# Binder substitutions against a bacterial CaMKII association-domain protein

The target is a bacterial protein containing a calcium/calmodulin-dependent protein kinase II (CaMKII) association domain.

Target sequence: MGVNKGEISKTILELEKSFNERWSVGDNRGYLDNYAEEISYFDPIEKDLVLGRDATVAHIEAIYSNPHIVRNEYLNPVVHVSDGGDFAVLAYNLSTYVLDDNGDERQLRAWNATEAYRLIDGEWRIVHSNWAFAQTATGAIAS

Starting minibinder sequence: GREEVRRLFQRVKRLVLDRAEAAGVPAEAREKVEHNFLLTYMDALIEILNSADERLVEEFAREVVEELMRRAARQ

Co-folded model of the target and the binder:
């Protein structure tokens, strides 16, 4: 009856991937519907920490468009699971790709991501999210 | 605030797309720019946001339209 940290790690990573796949086709509700009420949020656009789900949703909906991303590449994923099995931190690098005019894949954006998840009423919710630049997408100039 | 950022980014996007259309950039290329505008140009948009210099908006728009015209000419 102990906590299976390996199974929780897989669940958290798969959940995050599902949010990114929905985002890639212009559907942000994977992330936005799974933020905790008390989420804290960073990205490179807002210099101050964004607090609370309503403010975070308003920020994202006001700023980000509905992207068309053809591939997400997940690098270096690590999930740290609490001994109690009700809290986890996922950290990873994300590279996103689009098709160029020749139909070849080109990197659109590279990120460092940190996501803290808490099990709330039987559901994993994001309580902290930090999206930072990893590097500039170099393929945009060559296209 | 966030509303001001949204207005700036939307204004810059509209400017780029309008000028690209006037320059003859094909509709398919303009549509791709519109869908991924923020993610494609985020570094430049943040620089524009953090500066008080409207000339960065004009220079950015010129550079993007020129690049789109160059790509269209290669096709």
């Amino acid at each position: 009856m102990g906590v299976n940290k390996g199974e929780i790690s897989k669940t958290i990573l798969e959940l995050e991937k599902s949010f990114n796949e929905r985002w890639s086709v212009g559907d942000n509700r994977g992330y936005l519907d799974n933020y905790a009420e008390e989420i804290s949020y960073f990205d490179p656009i807002e210099k101050d920490l964004v607090l609370g789900r309503d403010a975070t949703v308003a920020h994202i909906e006001a700023i980000y468009s509905n992207p068309h991303i053809v591939r997400n590449e997940y690098l270096n994923p690590v999930v740290h699971v609490s001994d109690g099995g009700d809290f986890a931190v996922l950290a990873y690098n994300l590279s996103t790709y689009v098709l160029d005019d020749n139909g070849d894949e080109r990197q659109l954006r590279a990120w460092n991501a940190t996501e803290a998840y808490r099990l709330i009423d039987g559901e994993w919710r994001i309580v902290h999210s930090n999206w930072a630049f990893a590097q500039t997408a170099t393929g945009a100039i060559a296209s | 605030g966030r509303e001001e950022v949204r207005r700036l980014f939307q204004r810059v996007k509209r400017l780029v797309l309008d000028r690209a259309e006037a320059a003859g950039v094909p509709a398919e290329a303009r549509e791709k720019v519109e869908h991924n505008f923020l993610l494609t140009y985020m570094d430049a948009l943040i620089e524009i946001l953090n500066s008080a210099d409207e000339r960065l908006v004009e220079e950015f728009a010129r550079e993007v339209v020129e690049e789109l015209m160059r790509r269209a000419a290669r096709q």

Every structure here is predicted, and every outcome comes from comparing computed interfaces rather than from measurement.

## The central helix and its neighbours

In trial 1, the binder's Leu39→Lys variant probably binds less strongly than the starting design. Leu39, on helix 2, rests against target Leu108 and forms a backbone hydrogen bond with target Arg109. The variant cannot be placed reliably, so its contacts are unknown, but partly burying a charge at a hydrophobic contact is a plausible cost.

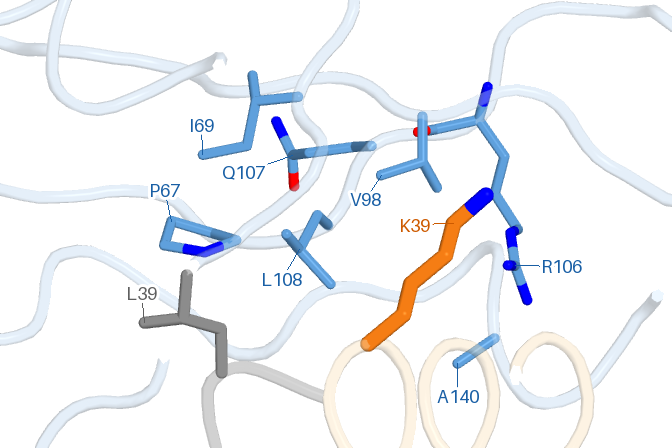
Leu39→Lys overlaid on the earlier pose, with the old side chain gray, the new one orange, and target residues including Pro67, Val98 and Leu108 blue. Each close-up shows one of several predicted models, with close polar atoms joined by dashes; a bond that most other predictions lack is treated as absent in the text.

Trial 2 combines His35→Asn, Asn36→Tyr and Asp43→Glu, giving a weaker predicted binder than the start. On helix 2, His35 and Asn36 both hydrogen-bond to the target loop around His68, while Asp43 forms a salt bridge with target Arg109. No dependable pose emerges, and the three effects cannot be separated here.

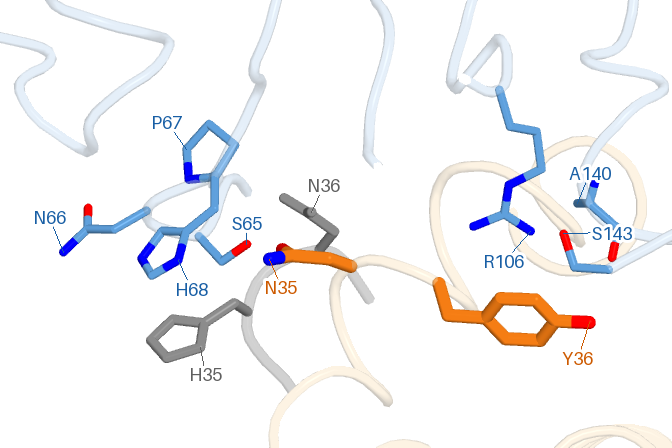
His35→Asn and Asn36→Tyr overlaid on the earlier pose, near target Ser65, Asn66, Pro67 and His68.

With His35→Arg, Ile46→Leu and Gln75→His, the trial 3 binder is expected to underperform the start. The original residues meet separate target patches: His35 at His68, Ile46 at Pro44, Ile45 and Phe133, and the terminal Gln75 at Asp101. The variant's placement is uncertain, and either altered hydrogen bonding or altered packing could be responsible.

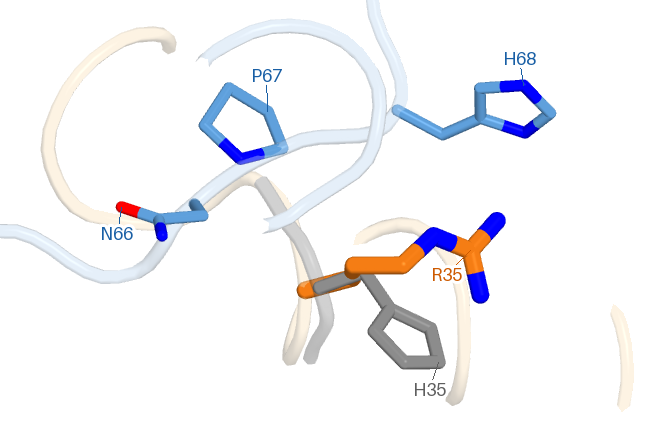
His35→Arg beside target Asn66, Pro67 and His68.

In trial 4, the complex bearing Met42→Ile is predicted to be looser than the starting one. Met42 reaches from helix 2 into a hydrophobic cluster of target Ile45, Trp111 and Phe133. Isoleucine is shorter and branches near the backbone, so it may fit this space less well, though there is no reliable pose to confirm that.

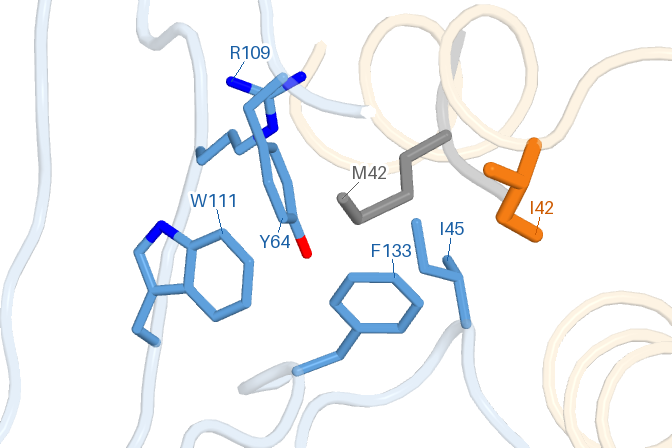
Met42→Ile among target Ile45, Tyr64, Trp111 and Phe133.

The trial 5 variant, Phe9→Ile with Lys32→Thr, is predicted to bind less strongly. Phe9 on helix 1 lies against target Ile63, whereas Lys32 on helix 2 only grazes target Asp101. Losing the broad aromatic ring seems the likelier cause, but the substitutions come together and the variant's binding mode is unresolved.

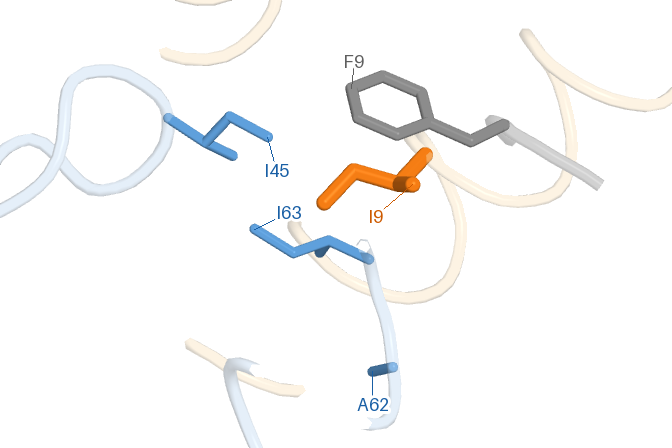
Phe9→Ile beside target Ile45, Ala62 and Ile63.

Trial 6 makes only His35→Asn and Asn36→Tyr and, set against the start, is a weaker binder in the prediction. As in trial 2, no trustworthy pose forms, so this pair is unfavourable even with Asp43 intact. A shorter side chain at 35 and a bulkier one at 36 may disturb the hydrogen bonds to the target's His68 loop.

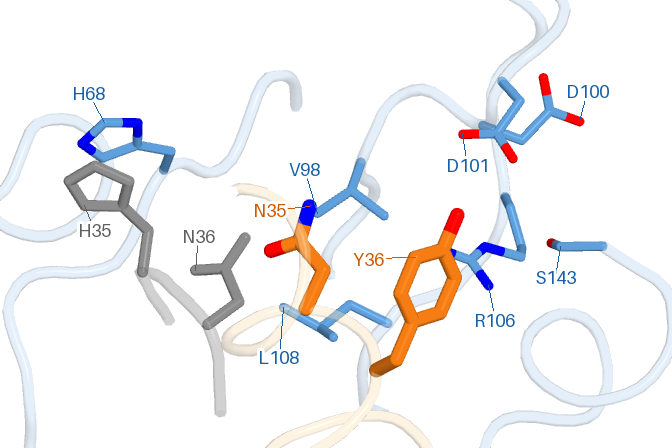
His35→Asn and Asn36→Tyr overlaid on the earlier pose, with target His68, Val98, Asp101 and Leu108.

Carrying Arg2→Leu, Arg6→Met and Arg74→Thr, the trial 7 binder is expected to fall short of the start. On helix 1, Arg2 brushes target Glu46 and Val50, and Arg6 leans on target Ala62. Arg74, on helix 3, has no consistent partner. Removing positive charge near an acidic target loop may hurt, but the variant cannot be positioned well enough to tell.

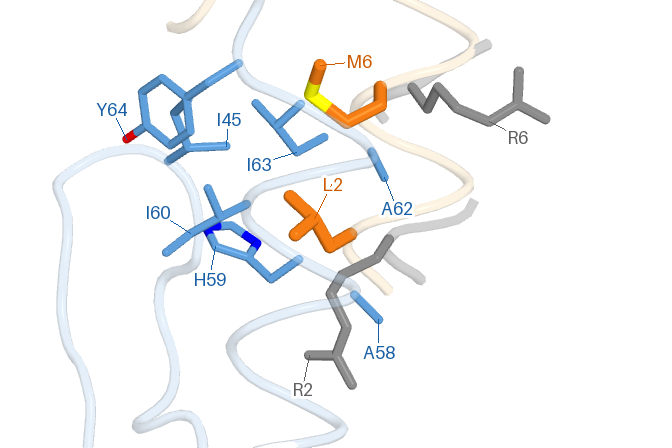
Arg2→Leu and Arg6→Met overlaid on the earlier pose, near target His59, Ala62 and Ile63.

Trial 8 introduces Asp43→Ala, Ile46→Thr and Gln75→Met, and the modelled complex is looser. Alanine cannot keep the salt bridge to target Arg109, threonine offers less hydrophobic surface to target Pro44, Ile45 and Phe133, and methionine lacks the amide that can bond to target Asp101. Any of these may matter, and the new pose is unreliable.

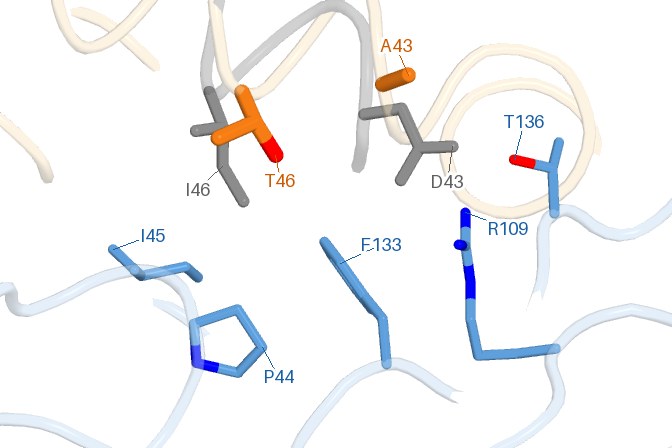
Ile46→Thr and Asp43→Ala overlaid on the earlier pose, with target Pro44, Ile45, Arg109 and Phe133.

In trial 9, the Asp43→His, Ile46→Gln and Glu67→Leu variant is predicted to bind less strongly. Again the acid facing target Arg109 disappears, the hydrophobic residue at 46 turns polar, and the pose is uncertain. Glu67 on helix 3 only skims target Ile141, so suspicion falls on the helix 2 pair. The start remains the best design so far.

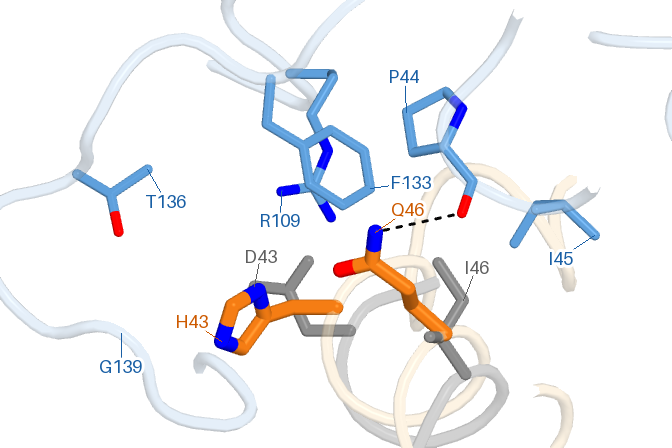
Ile46→Gln and Asp43→His near target Pro44, Ile45, Arg109 and Phe133.

## Helices 1 and 2 around the target's Ile45 loop

Trial 10 combines Val5→Arg, Arg6→His and Asp43→Glu, giving a far stronger predicted binder. Val5 hardly reaches the target, but the longer Arg5 hydrogen-bonds to the backbone of target Ile45 and lies along target Lys47, despite their like charges. His6 sits against target His59, Ala62 and Ile63, where Arg6 meets only Ala62. Glu43 keeps the salt bridge to target Arg109, and binder Asn36 gains contact with target Leu108.

The broader helix 1 contact is a plausible explanation, although no substitution is tested alone. All three are carried forward in the new best design so far.

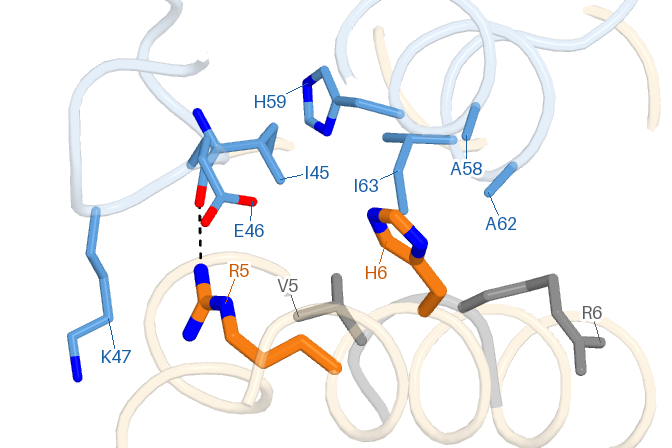
Arg6→His and Val5→Arg with target Ile45, Lys47, His59, Ala62 and Ile63.

With Glu4→Arg, Ile46→Ala and Arg71→Leu added, the trial 11 binder is expected to underperform that design. Ala46 scarcely reaches target Pro44 and Ile45 and loses target Phe133. Leu71, on helix 3, gives up a salt bridge to target Asp101, while position 4 has no stable contact either way. Elsewhere, binder Arg5 trades its backbone hydrogen bond for a salt bridge to target Glu46, His6 bonds to target His59, and Lys32 pairs with target Asp101. These gains may not offset the packing lost at 46.

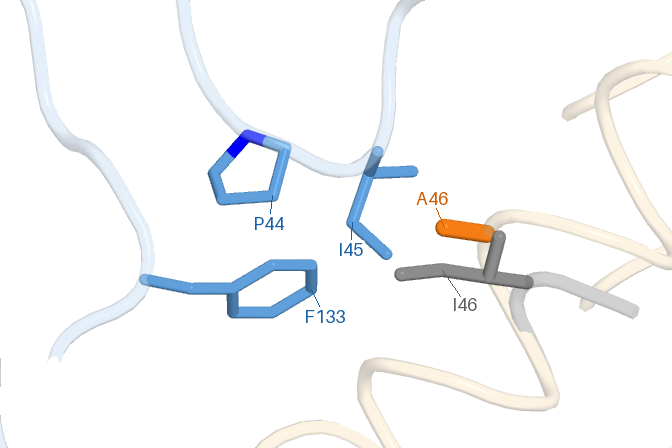
Ile46→Ala facing target Pro44, Ile45 and Phe133.

In trial 12, the complex bearing His35→Tyr, Thr40→Lys and Met42→Leu is predicted to be looser than with the best design so far. Tyr35 still touches target Asn66 and His68 but lacks histidine's hydrogen bonds to them. Leu42 keeps target Ile45 and Phe133 and adds Arg109, but loses Pro44 and Trp111. Position 40 stays marginal. The result agrees with trial 4 in suggesting that methionine's reach matters, though the loss at 35 could also explain it.

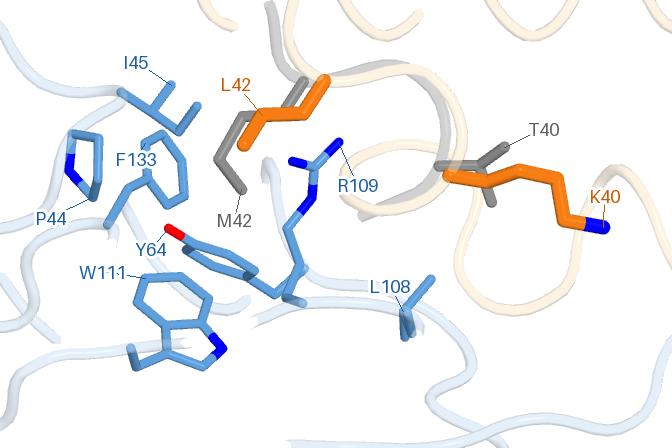
Met42→Leu and Thr40→Lys with target Pro44, Leu108, Arg109, Trp111 and Phe133.

Trial 13 tests Arg2→Lys alone, and the variant is predicted to bind less strongly. In the best design so far, Arg2 lies across target Glu46 and Val50 and forms a salt bridge with the glutamate. Lysine still touches target Glu46 but loses both the bridge and the valine contact. Charge alone appears insufficient, perhaps because arginine's longer reach and flat guanidinium group serve both contacts at once.

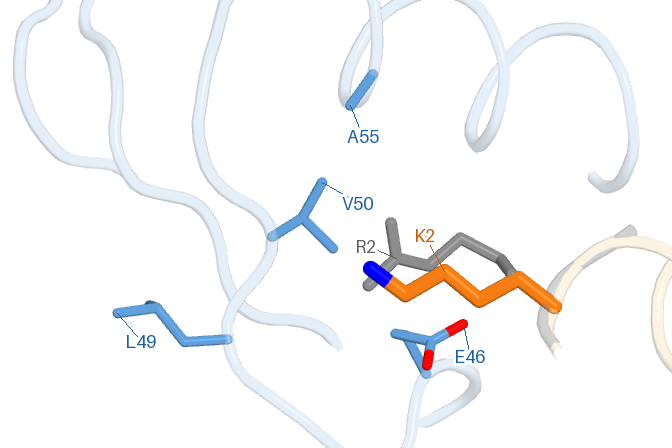
Arg2→Lys beside target Glu46 and Val50.

Given Arg2→Leu, His6→Leu and Gln75→Ile, the trial 14 binder is expected to fall far behind the best design so far. Leu2 loses the salt bridge to target Glu46 and the contact with target Val50. Leu6 retains target Ala62 and Ile63 but not His59, and Ile75 gives up only a faint contact with target Asp101. Binder Arg5 takes over pairing with target Glu46, apparently without compensating. The large drop suggests that this part of helix 1 needs polar groups as well as packing.

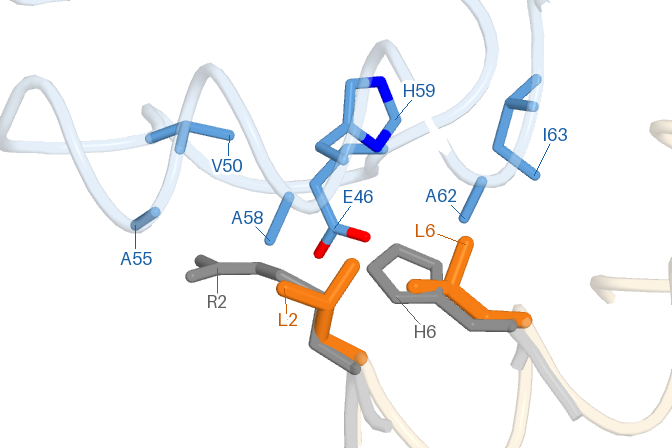
His6→Leu and Arg2→Leu with target Glu46, Val50, His59, Ala62 and Ile63.

## The target's Tyr64 patch and the interface rim

Trial 15 brings Asn36→Phe, Leu38→Gly and Asn50→Gln, and the computed complex is far looser, with no dependable pose. Phenylalanine cannot reproduce Asn36's hydrogen bond to the backbone of target His68. Glycine removes the side chain facing target Ile45, Ile63 and Tyr64, and may destabilize helix 2. Asn50 only brushes target Lys47, making it a less likely cause.

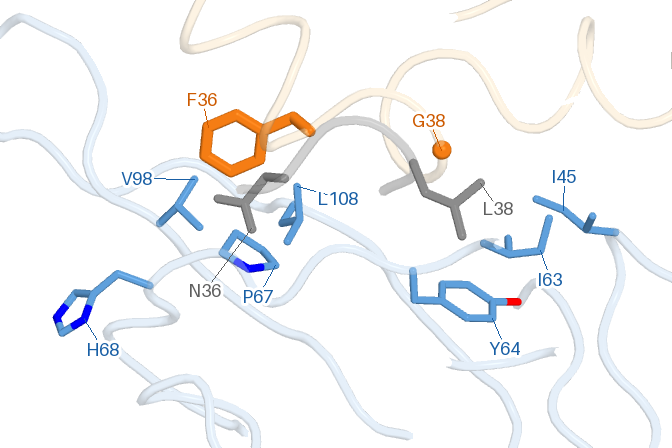
Asn36→Phe and Leu38→Gly near target Ile45, Ile63, Tyr64, His68 and Leu108.

In trial 16, the Asn50→Ser and Arg71→Ala variant is predicted to bind more strongly than the trial 10 design. Neither new residue keeps a target contact, and Arg71's salt bridge to target Asp101 disappears. On helix 1, Arg5 exchanges its contacts with target Ile45 and Lys47 for salt bridges to target Glu46 and Asp48, and His6 hydrogen-bonds to target His59. The local contacts do not explain the gain, which may reflect a shift in how the binder sits. Both substitutions are kept.

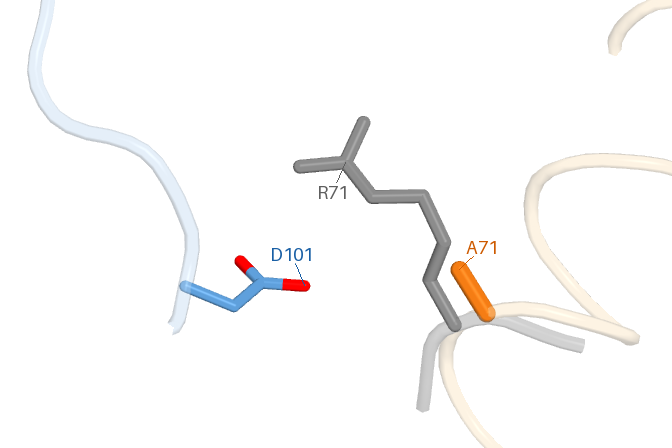
Arg71→Ala with target Asp101.

Trial 17 makes the single substitution Leu38→Ala and, set against the trial 16 design, is a far stronger predicted binder. Alanine still meets target Ile63 and Tyr64 but no longer target Ile45, which gains a contact from binder Leu45. Binder Phe9 also reaches target Ala62. His35 packs against target Asn66 but loses a hydrogen bond to its backbone, and Lys32 loses a salt bridge to target Asp101.

Leucine may be too bulky here, with alanine letting neighbouring residues settle onto the target while supporting the helix better than glycine would. This variant becomes the best design so far.

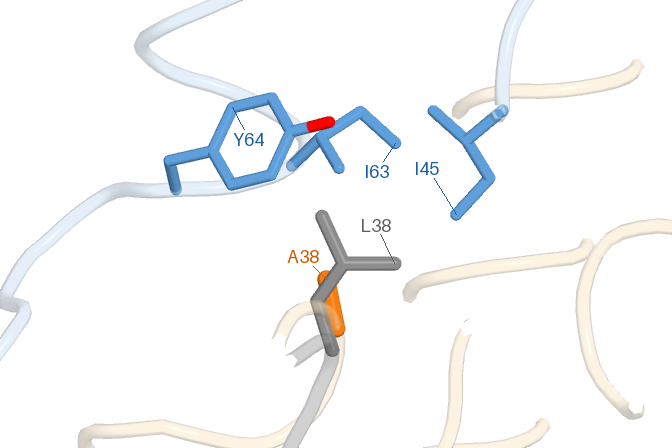
Leu38→Ala facing target Ile45, Ile63 and Tyr64.

With Ala38→Asp and Leu39→Tyr, the trial 18 binder is expected to underperform that design by a wide margin. Asp38 leaves target Ile63 and hydrogen-bonds to target Ser65. Tyr39 keeps leucine's contacts, adding target Pro67 and a hydrogen bond to target Trp23. Elsewhere, binder Arg2 loses its salt bridge to target Glu46, Phe9 its contact with target Ala62, and His35 its hydrogen bond to target Asn66. The new bonds may not repay the cost of placing a charge and extra bulk in a close hydrophobic fit. Neither substitution is kept.

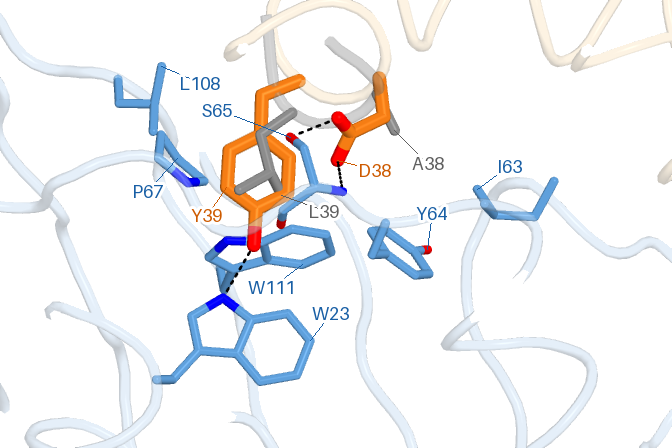
Leu39→Tyr and Ala38→Asp with target Trp23, Ile63, Tyr64, Ser65 and Pro67.

## The interface as a whole

The best design overall comes from trial 17 and is predicted to bind far more strongly than the start. It carries Val5→Arg, Arg6→His, Leu38→Ala, Asp43→Glu, Asn50→Ser and Arg71→Ala.

Final sequence: GREERHRLFQRVKRLVLDRAEAAGVPAEAREKVEHNFALTYMEALIEILSSADERLVEEFAREVVEELMRAAARQ

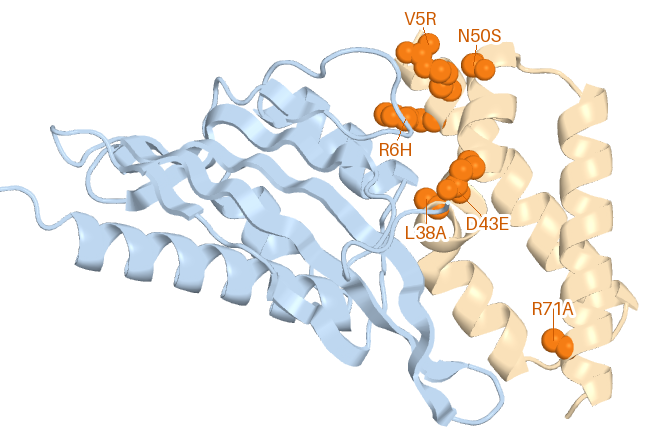
The final complex, with the target pale blue, the binder pale orange and the side chains that differ from the start as orange spheres.

The predictions favor a hydrophobic centre on helix 2 with carefully matched side-chain sizes. Alanine at binder position 38, against target Ile63 and Tyr64, is the only gain isolated by a single substitution. Leu39 is preferred to lysine beside target Leu108, and flexible Met42 to isoleucine at target Trp111 and Phe133. Binder Leu45, Ile46 and Leu49, joined by Phe9 from helix 1, cover target Ile45.

Around that centre, the predictions favor specific polar partners. Arginines at binder positions 2 and 5 face the target's acidic Glu46 and Asp48, His6 meets target His59, His35 and Asn36 hydrogen-bond to the target's His68 loop, and an acid at 43 pairs with target Arg109. Apart from Arg2, these preferences rest on combined substitutions and are less certain. Salt bridges to target Asp101 appear dispensable.

The predictions argue against charge or added bulk at binder positions 38 and 39, glycine at 38, branched replacements for Met42, small or polar residues at 46, and hydrophobic replacements for the polar side chains at 2, 6, 35 and 36.